User: How can a small helical binder grip a surface of strands and loops that mixes hydrophobic side chains with asparagines and exposed backbone? The target is a Por secretion system C-terminal sorting domain-containing protein from Maribacter, possibly a single domain of it.

Target: MKNVLLYFIFITTIHVGFSQSNKHEISVDIKNTIKIKVFPNPATNVINVLGLNNSPNASIIITDIYGTQVISHQWVINHNALNIPINKLEKGIYLITIQTEHQNIHRKFFKE

Starting minibinder: SNISPNYYDPELLKEIKKEVKRLIKKHIKKAKTIPEAQDMFSMIAYLISQKFPMSDKMYYYFQKFFEEKSSKLYKKLEQ

Predicted complex (target, then binder):
Amino acid sequence: MKNVLLYFIFITTIHVGFSQSNKHEISVDIKNTIKIKVFPNPATNVINVLGLNNSPNASIIITDIYGTQVISHQWVINHNALNIPINKLEKGIYLITIQTEHQNIHRKFFKE
Amino acid sequence: SNISPNYYDPELLKEIKKEVKRLIKKHIKKAKTIPEAQDMFSMIAYLISQKFPMSDKMYYYFQKFFEEKSSKLYKKLEQ
């Protein structure tokens, strides 16, 4: 009985079928995937984020190293980008979190 | 995309800065509040990034220039 070989072929076939499903998703995502860039870093007064998908309903949260939300902001992303004044933040390390229906982005930056 | 990270072209940087200033001048009438200014600078950052591929060194100088321009308007609008 060669059912063990059929099980290995079946496992391989599942991976191929999974690859076909990923090919469809990859094709769509490749056209819409842009590298996320946060600048300047270090920043003094303003932070910019590029590579975002547009969204009518984005949540932008900046937290310090203790997890305290120092900026919390609802925003309509119209230009695949954000520009956020940060002049009131103390010097230190921060995490910017951007959540939309399409993306969940986490990036570190240093405020001078 | 195949640009050396240390490539520096000061004439290109001047052109980029000129285009930023042009875009600010074109759109400043719509940027009377902090949120409107954020929208304008978000658009400008995107447009510049699409029009001008930059090395890491070029990007360093651009990003400091761009931060200065956006900060200046925010300060004015906070008055």

Advisor: It has to cover nonpolar patches while giving buried polar groups partners to replace water. This binder faces the site with its second and third helices. All structures and outcomes here are computed predictions, not measurements.

User: My claim is that mutating binder tyrosine 74 to tryptophan improves on the start. Agree or disagree?

Advisor: Disagree; it is predicted to bind far worse. Tyr74, on helix 3, rests against target Val46, Asn83 and Pro85 and hydrogen-bonds to Asn83. Tryptophan keeps that bond but leaves Val46, and contacts along helix 2 rearrange, suggesting the larger ring fits poorly.

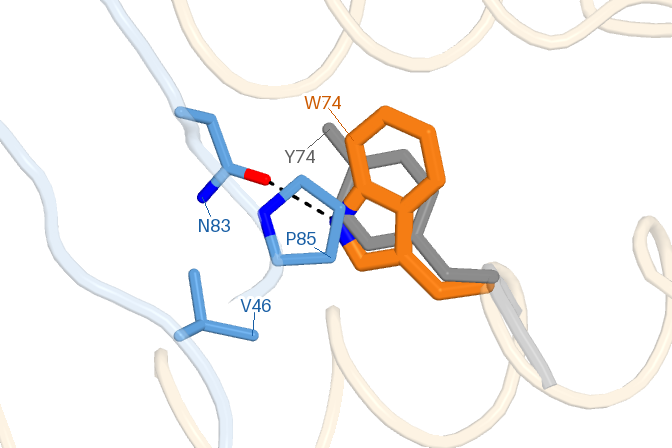
Tyrosine 74 (gray) to tryptophan (orange) beside target Val46, Asn83 and Pro85 (blue), with the old binder laid onto the new pose. Dashes in these pictures mark polar contacts in a single prediction; a bond that most other predictions lack is treated as absent in the text.

User: Is methionine 43 to alanine deleterious to binding?

Advisor: Yes, it is predicted to be. Both side chains reach target His79 from helix 2, so the contacts don't explain the loss.

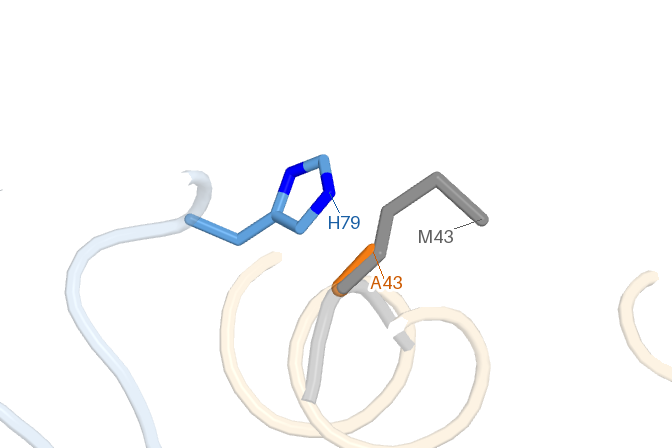
Methionine 43 to alanine, beside target His79.

User: With tyrosine 74 to methionine, would the binder hold on more firmly?

Advisor: No, far less firmly in the prediction. The mutant cannot be placed reliably on the target. A flexible chain probably cannot replace the ring's packing and the bond to target Asn83.

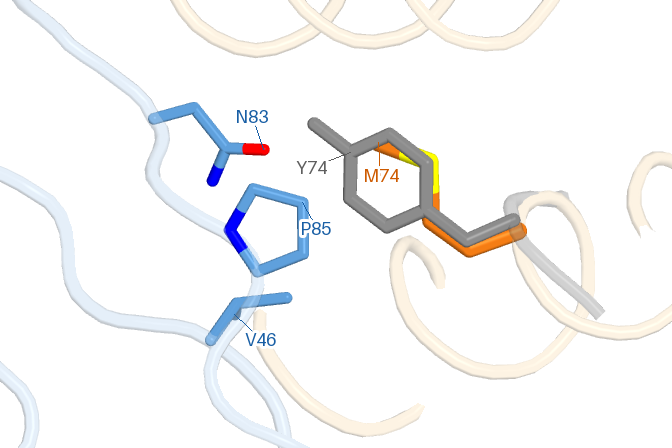
Tyrosine 74 to methionine, with target Val46, Asn83 and Pro85.

User: I claim serine 70 to arginine makes a better binder. Do you agree?

Advisor: No; predicted binding is far worse. Ser70, on helix 3, lies against target Val46. No dependable pose emerges with arginine, which may be too long for that space.

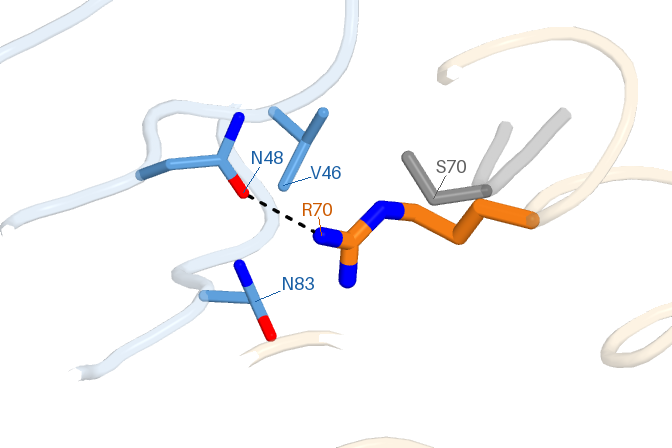
Serine 70 to arginine, near target Val46, Asn48 and Asn83.

User: Does glutamine 38 to methionine harm binding?

Advisor: No, it is predicted to help, and this mutant becomes the best design so far. Gln38, on helix 2, touches target Trp75 and Pro85 and hydrogen-bonds to the Asn83 backbone. Methionine trades that bond for contact with target Ile84, so a nonpolar chain seems to suit this hydrophobic patch. Binder Glu78 also gains a hydrogen bond to target Asn87.

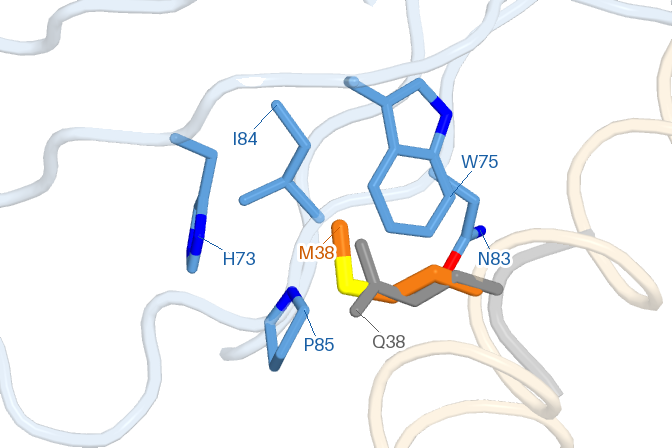
Glutamine 38 to methionine, with target Trp75, Asn83, Ile84 and Pro85.

User: Would methionine 38 to arginine then tighten the hold?

Advisor: No, the modelled hold is much looser. Arginine still meets target Trp75 and Pro85 but loses Ile84, and binder Pro35 leaves Trp75. Its charge is probably unwelcome among these nonpolar groups.

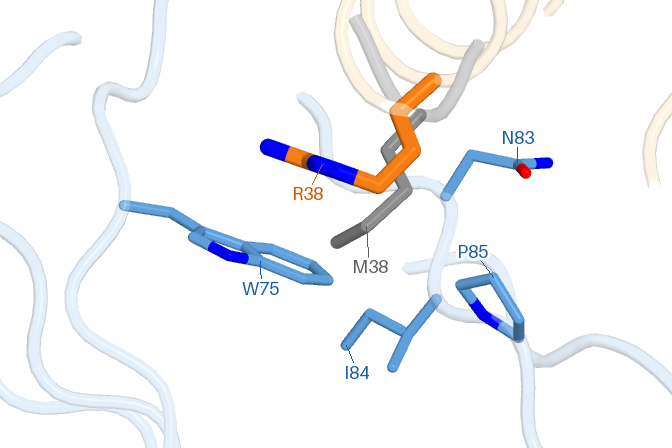
Methionine 38 to arginine, with target Trp75, Ile84 and Pro85.

User: Agree or disagree: tyrosine 74 to phenylalanine beats the best design so far.

Advisor: Disagree; it is expected to bind far worse, and its placement is uncertain. Only the hydroxyl is removed, which suggests that tyrosine's hydrogen bonds to the side chain and backbone of target Asn83 matter greatly.

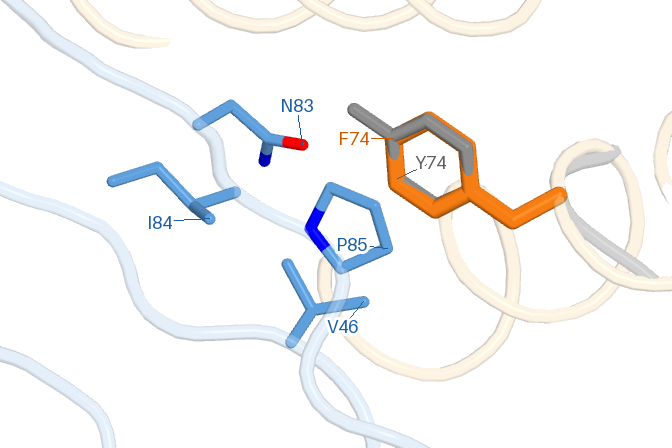
Tyrosine 74 to phenylalanine, laid onto the earlier pose beside target Val46, Asn83 and Pro85.

User: Is serine 70 to glutamine deleterious?

Advisor: Yes, strongly, by prediction. In the best design so far, serine only grazes target Val46 and Asn83. Glutamine presses on Val46 and bonds to Asn83, so the contacts alone don't explain the drop. Taken with arginine, it hints at limited room.

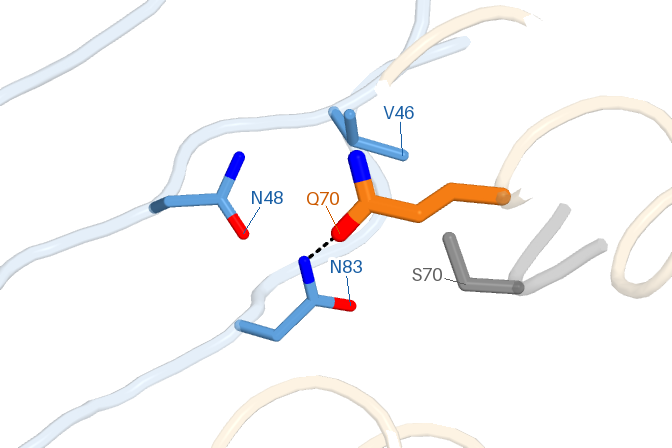
Serine 70 to glutamine, near target Val46, Asn48 and Asn83.

User: Would tyrosine 74 to valine give a firmer grip?

Advisor: No, a far weaker predicted grip, with no trustworthy pose. Valine cannot supply the hydrogen bonds to target Asn83 and is probably too short to span Val46 and Pro85.

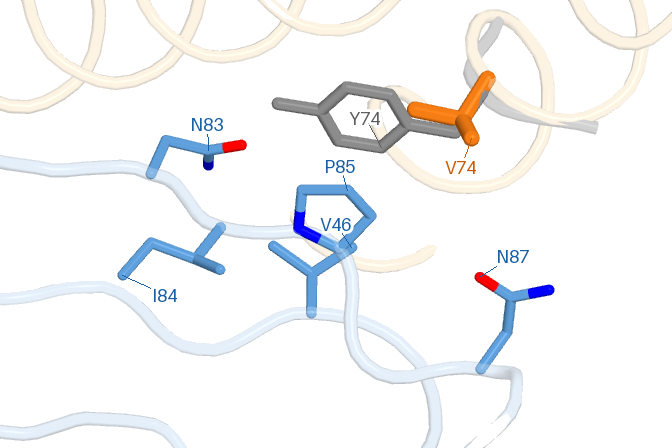
Tyrosine 74 to valine, laid onto the earlier pose beside target Val46, Asn83 and Pro85.

User: Suppose I say phenylalanine 62 to isoleucine improves binding. Would you agree?

Advisor: I would disagree; computed binding is far worse. Phe62, on helix 3, meets target Phe39, whereas isoleucine makes no consistent target contact. The pairing of aromatic rings appears important.

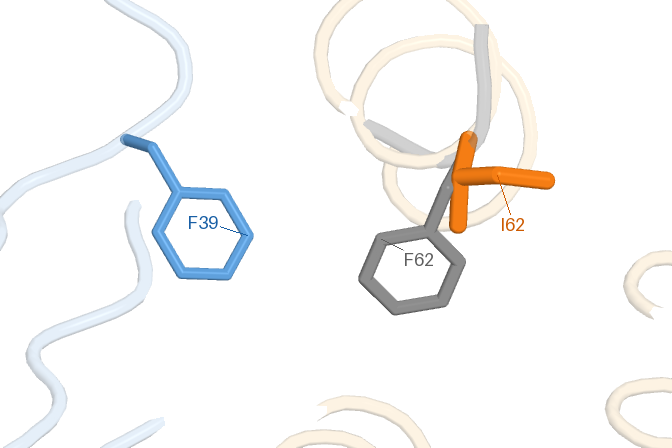
Phenylalanine 62 to isoleucine, beside target Phe39.

User: Is alanine 45 to histidine harmful?

Advisor: Yes, the predicted harm is large. Ala45, on helix 2, just brushes target Asn48 and Leu50. Histidine contacts both, reaches Phe39 and hydrogen-bonds to Asn48, but the binder shifts. Its Tyr46, Tyr59 and Phe62 lose target Asn80, Lys37 and Phe39, respectively, so the added bulk seems to displace useful packing.

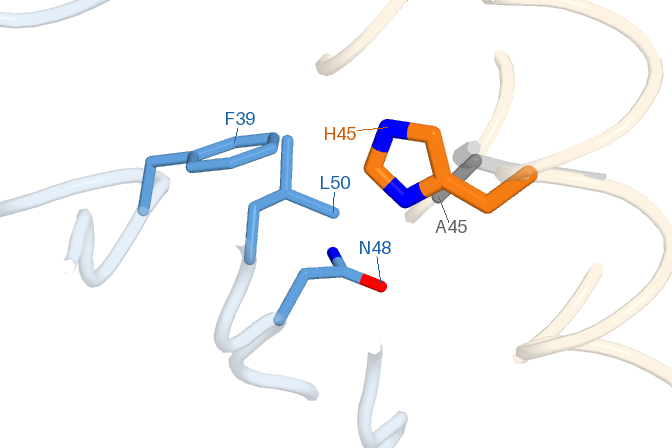
Alanine 45 to histidine, with target Phe39, Asn48 and Leu50.

User: With phenylalanine 41 to leucine, would the target be held more firmly?

Advisor: Yes, more firmly in the prediction, and Leu41 is carried forward with Met38. Either side chain touches target Asn83 from helix 2, but binder Ser70 now hydrogen-bonds to that asparagine too. The smaller leucine may let its neighbors settle more closely.

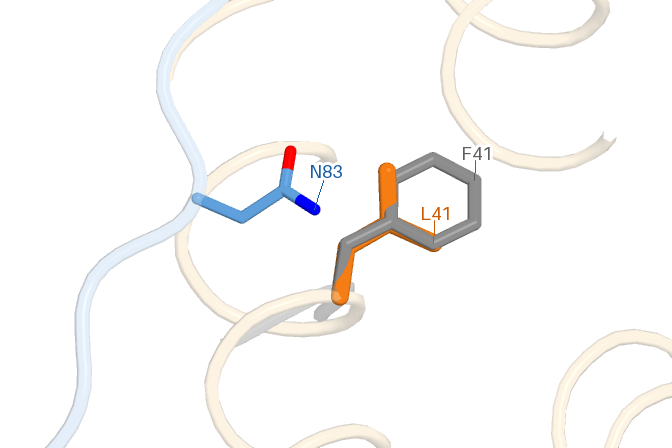
Phenylalanine 41 to leucine, beside target Asn83.

User: I propose that glutamate 67 to leucine betters the best design so far. Agreed?

Advisor: No; it is modelled to bind far worse, with no reliable placement. Glu67, on helix 3, lies against target Pro40 and hydrogen-bonds to the backbone of Thr44, Asn45 and Val46. Leucine's side chain cannot make those bonds, so an anchor is probably lost.

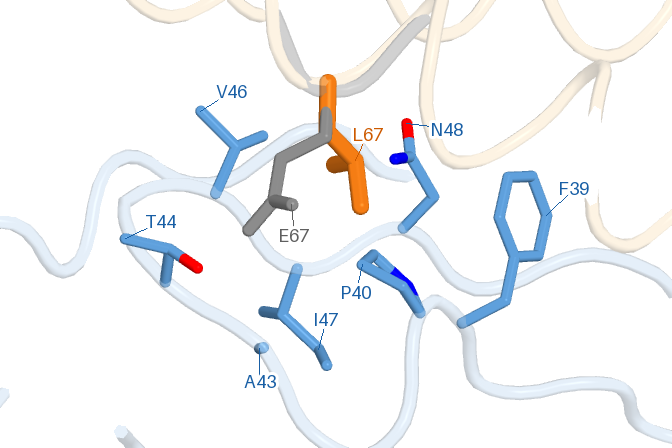
Glutamate 67 to leucine, laid onto the earlier pose near target Pro40, Thr44 and Val46.

User: Is glutamine 63 to glycine deleterious?

Advisor: No, it is predicted to be advantageous, and Gly63 joins the best design so far. Glutamine sits against target Phe39 and Pro40, which glycine hardly reaches. Along the same helix 3, however, binder Asp56 gains a salt bridge to target Lys37, and binder Tyr59 reaches target Leu50. Binder Asp39 also bonds to target Asn78. Although some contacts elsewhere go, removing the side chain may let the helix seat better.

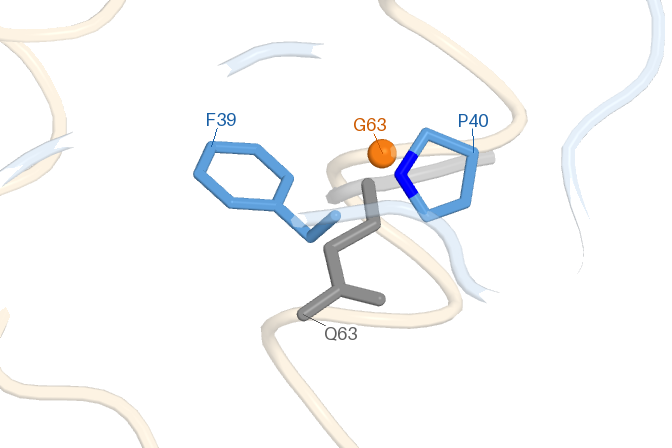
Glutamine 63 to glycine, with target Phe39 and Pro40.

User: Would alanine 45 to lysine strengthen the hold?

Advisor: No, the expected hold is weaker. Lysine reaches target Phe39, Asn48 and Leu50, bonding to Asn48 and the Leu82 backbone. Meanwhile binder Phe66 loses target Asn48, and binder Glu67 loses target Pro40. As with histidine, outgrowing alanine seems to cost the neighbors their contacts.

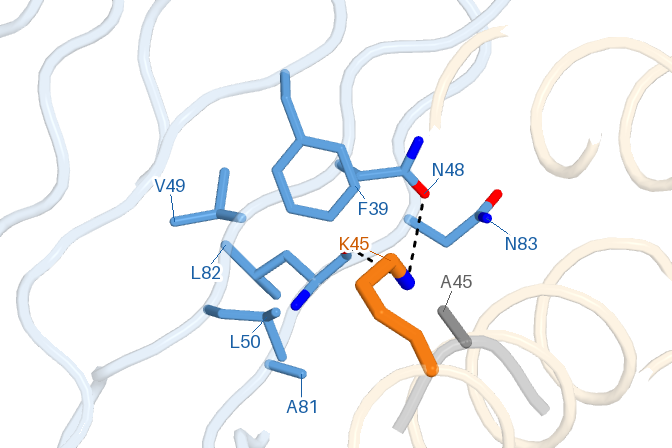
Alanine 45 to lysine, with target Phe39, Asn48, Leu50 and Leu82.

User: My claim is that serine 42 to alanine binds better. Agree or disagree?

Advisor: Disagree; predicted binding is about equal, and serine stays. Both fit against target Ala81 and Leu82 from helix 2. Alanine drops the hydrogen bond to the target's Asn83 backbone, which apparently adds little on balance.

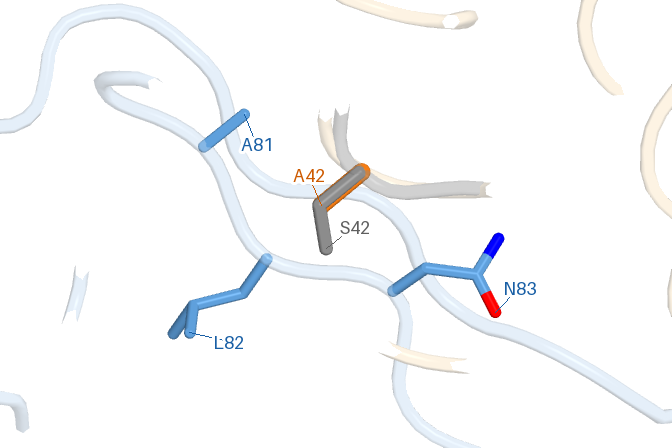
Serine 42 to alanine near target Ala81, Leu82 and Asn83, with the old binder laid onto the new pose.

User: Which design is best overall?

Advisor: The one combining glutamine 38 to methionine, phenylalanine 41 to leucine and glutamine 63 to glycine. It is predicted to bind far better than the start, with a confidently modelled interface.

Its sequence: SNISPNYYDPELLKEIKKEVKRLIKKHIKKAKTIPEAMDMLSMIAYLISQKFPMSDKMYYYFGKFFEEKSSKLYKKLEQ

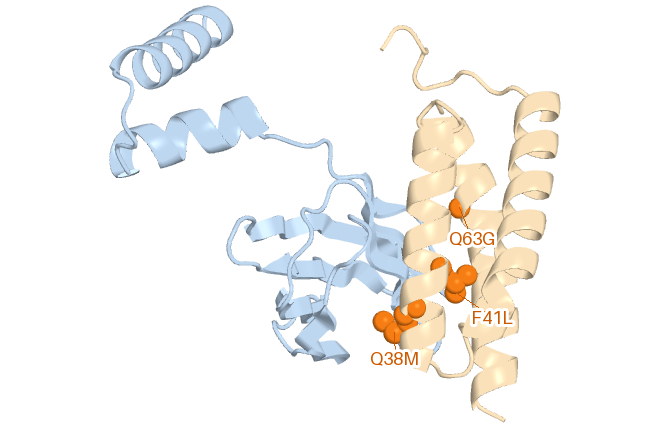
The final complex, with the target pale blue, the binder pale orange and side chains that differ from the start as orange spheres.

User: What does this target want from a binder?

Advisor: The predictions favor three anchors on binder helix 3: Tyr74, with its ring on target Val46 and Pro85 and its hydroxyl at Asn83; Glu67, bonding to the target backbone from Thr44 to Val46; and aromatic Phe62 against target Phe39. On helix 2, they favor nonpolar Met38 by target Trp75 and Pro85, leucine over phenylalanine at 41, and methionine over alanine at 43. Serine and alanine both serve at 42.

Around these contacts, they favor small binder residues: Ala45, Gly63 and Ser70. They argue against replacing the anchors, putting arginine at 38, or adding bulk at 45 or 70, even when the larger side chain makes a new hydrogen bond.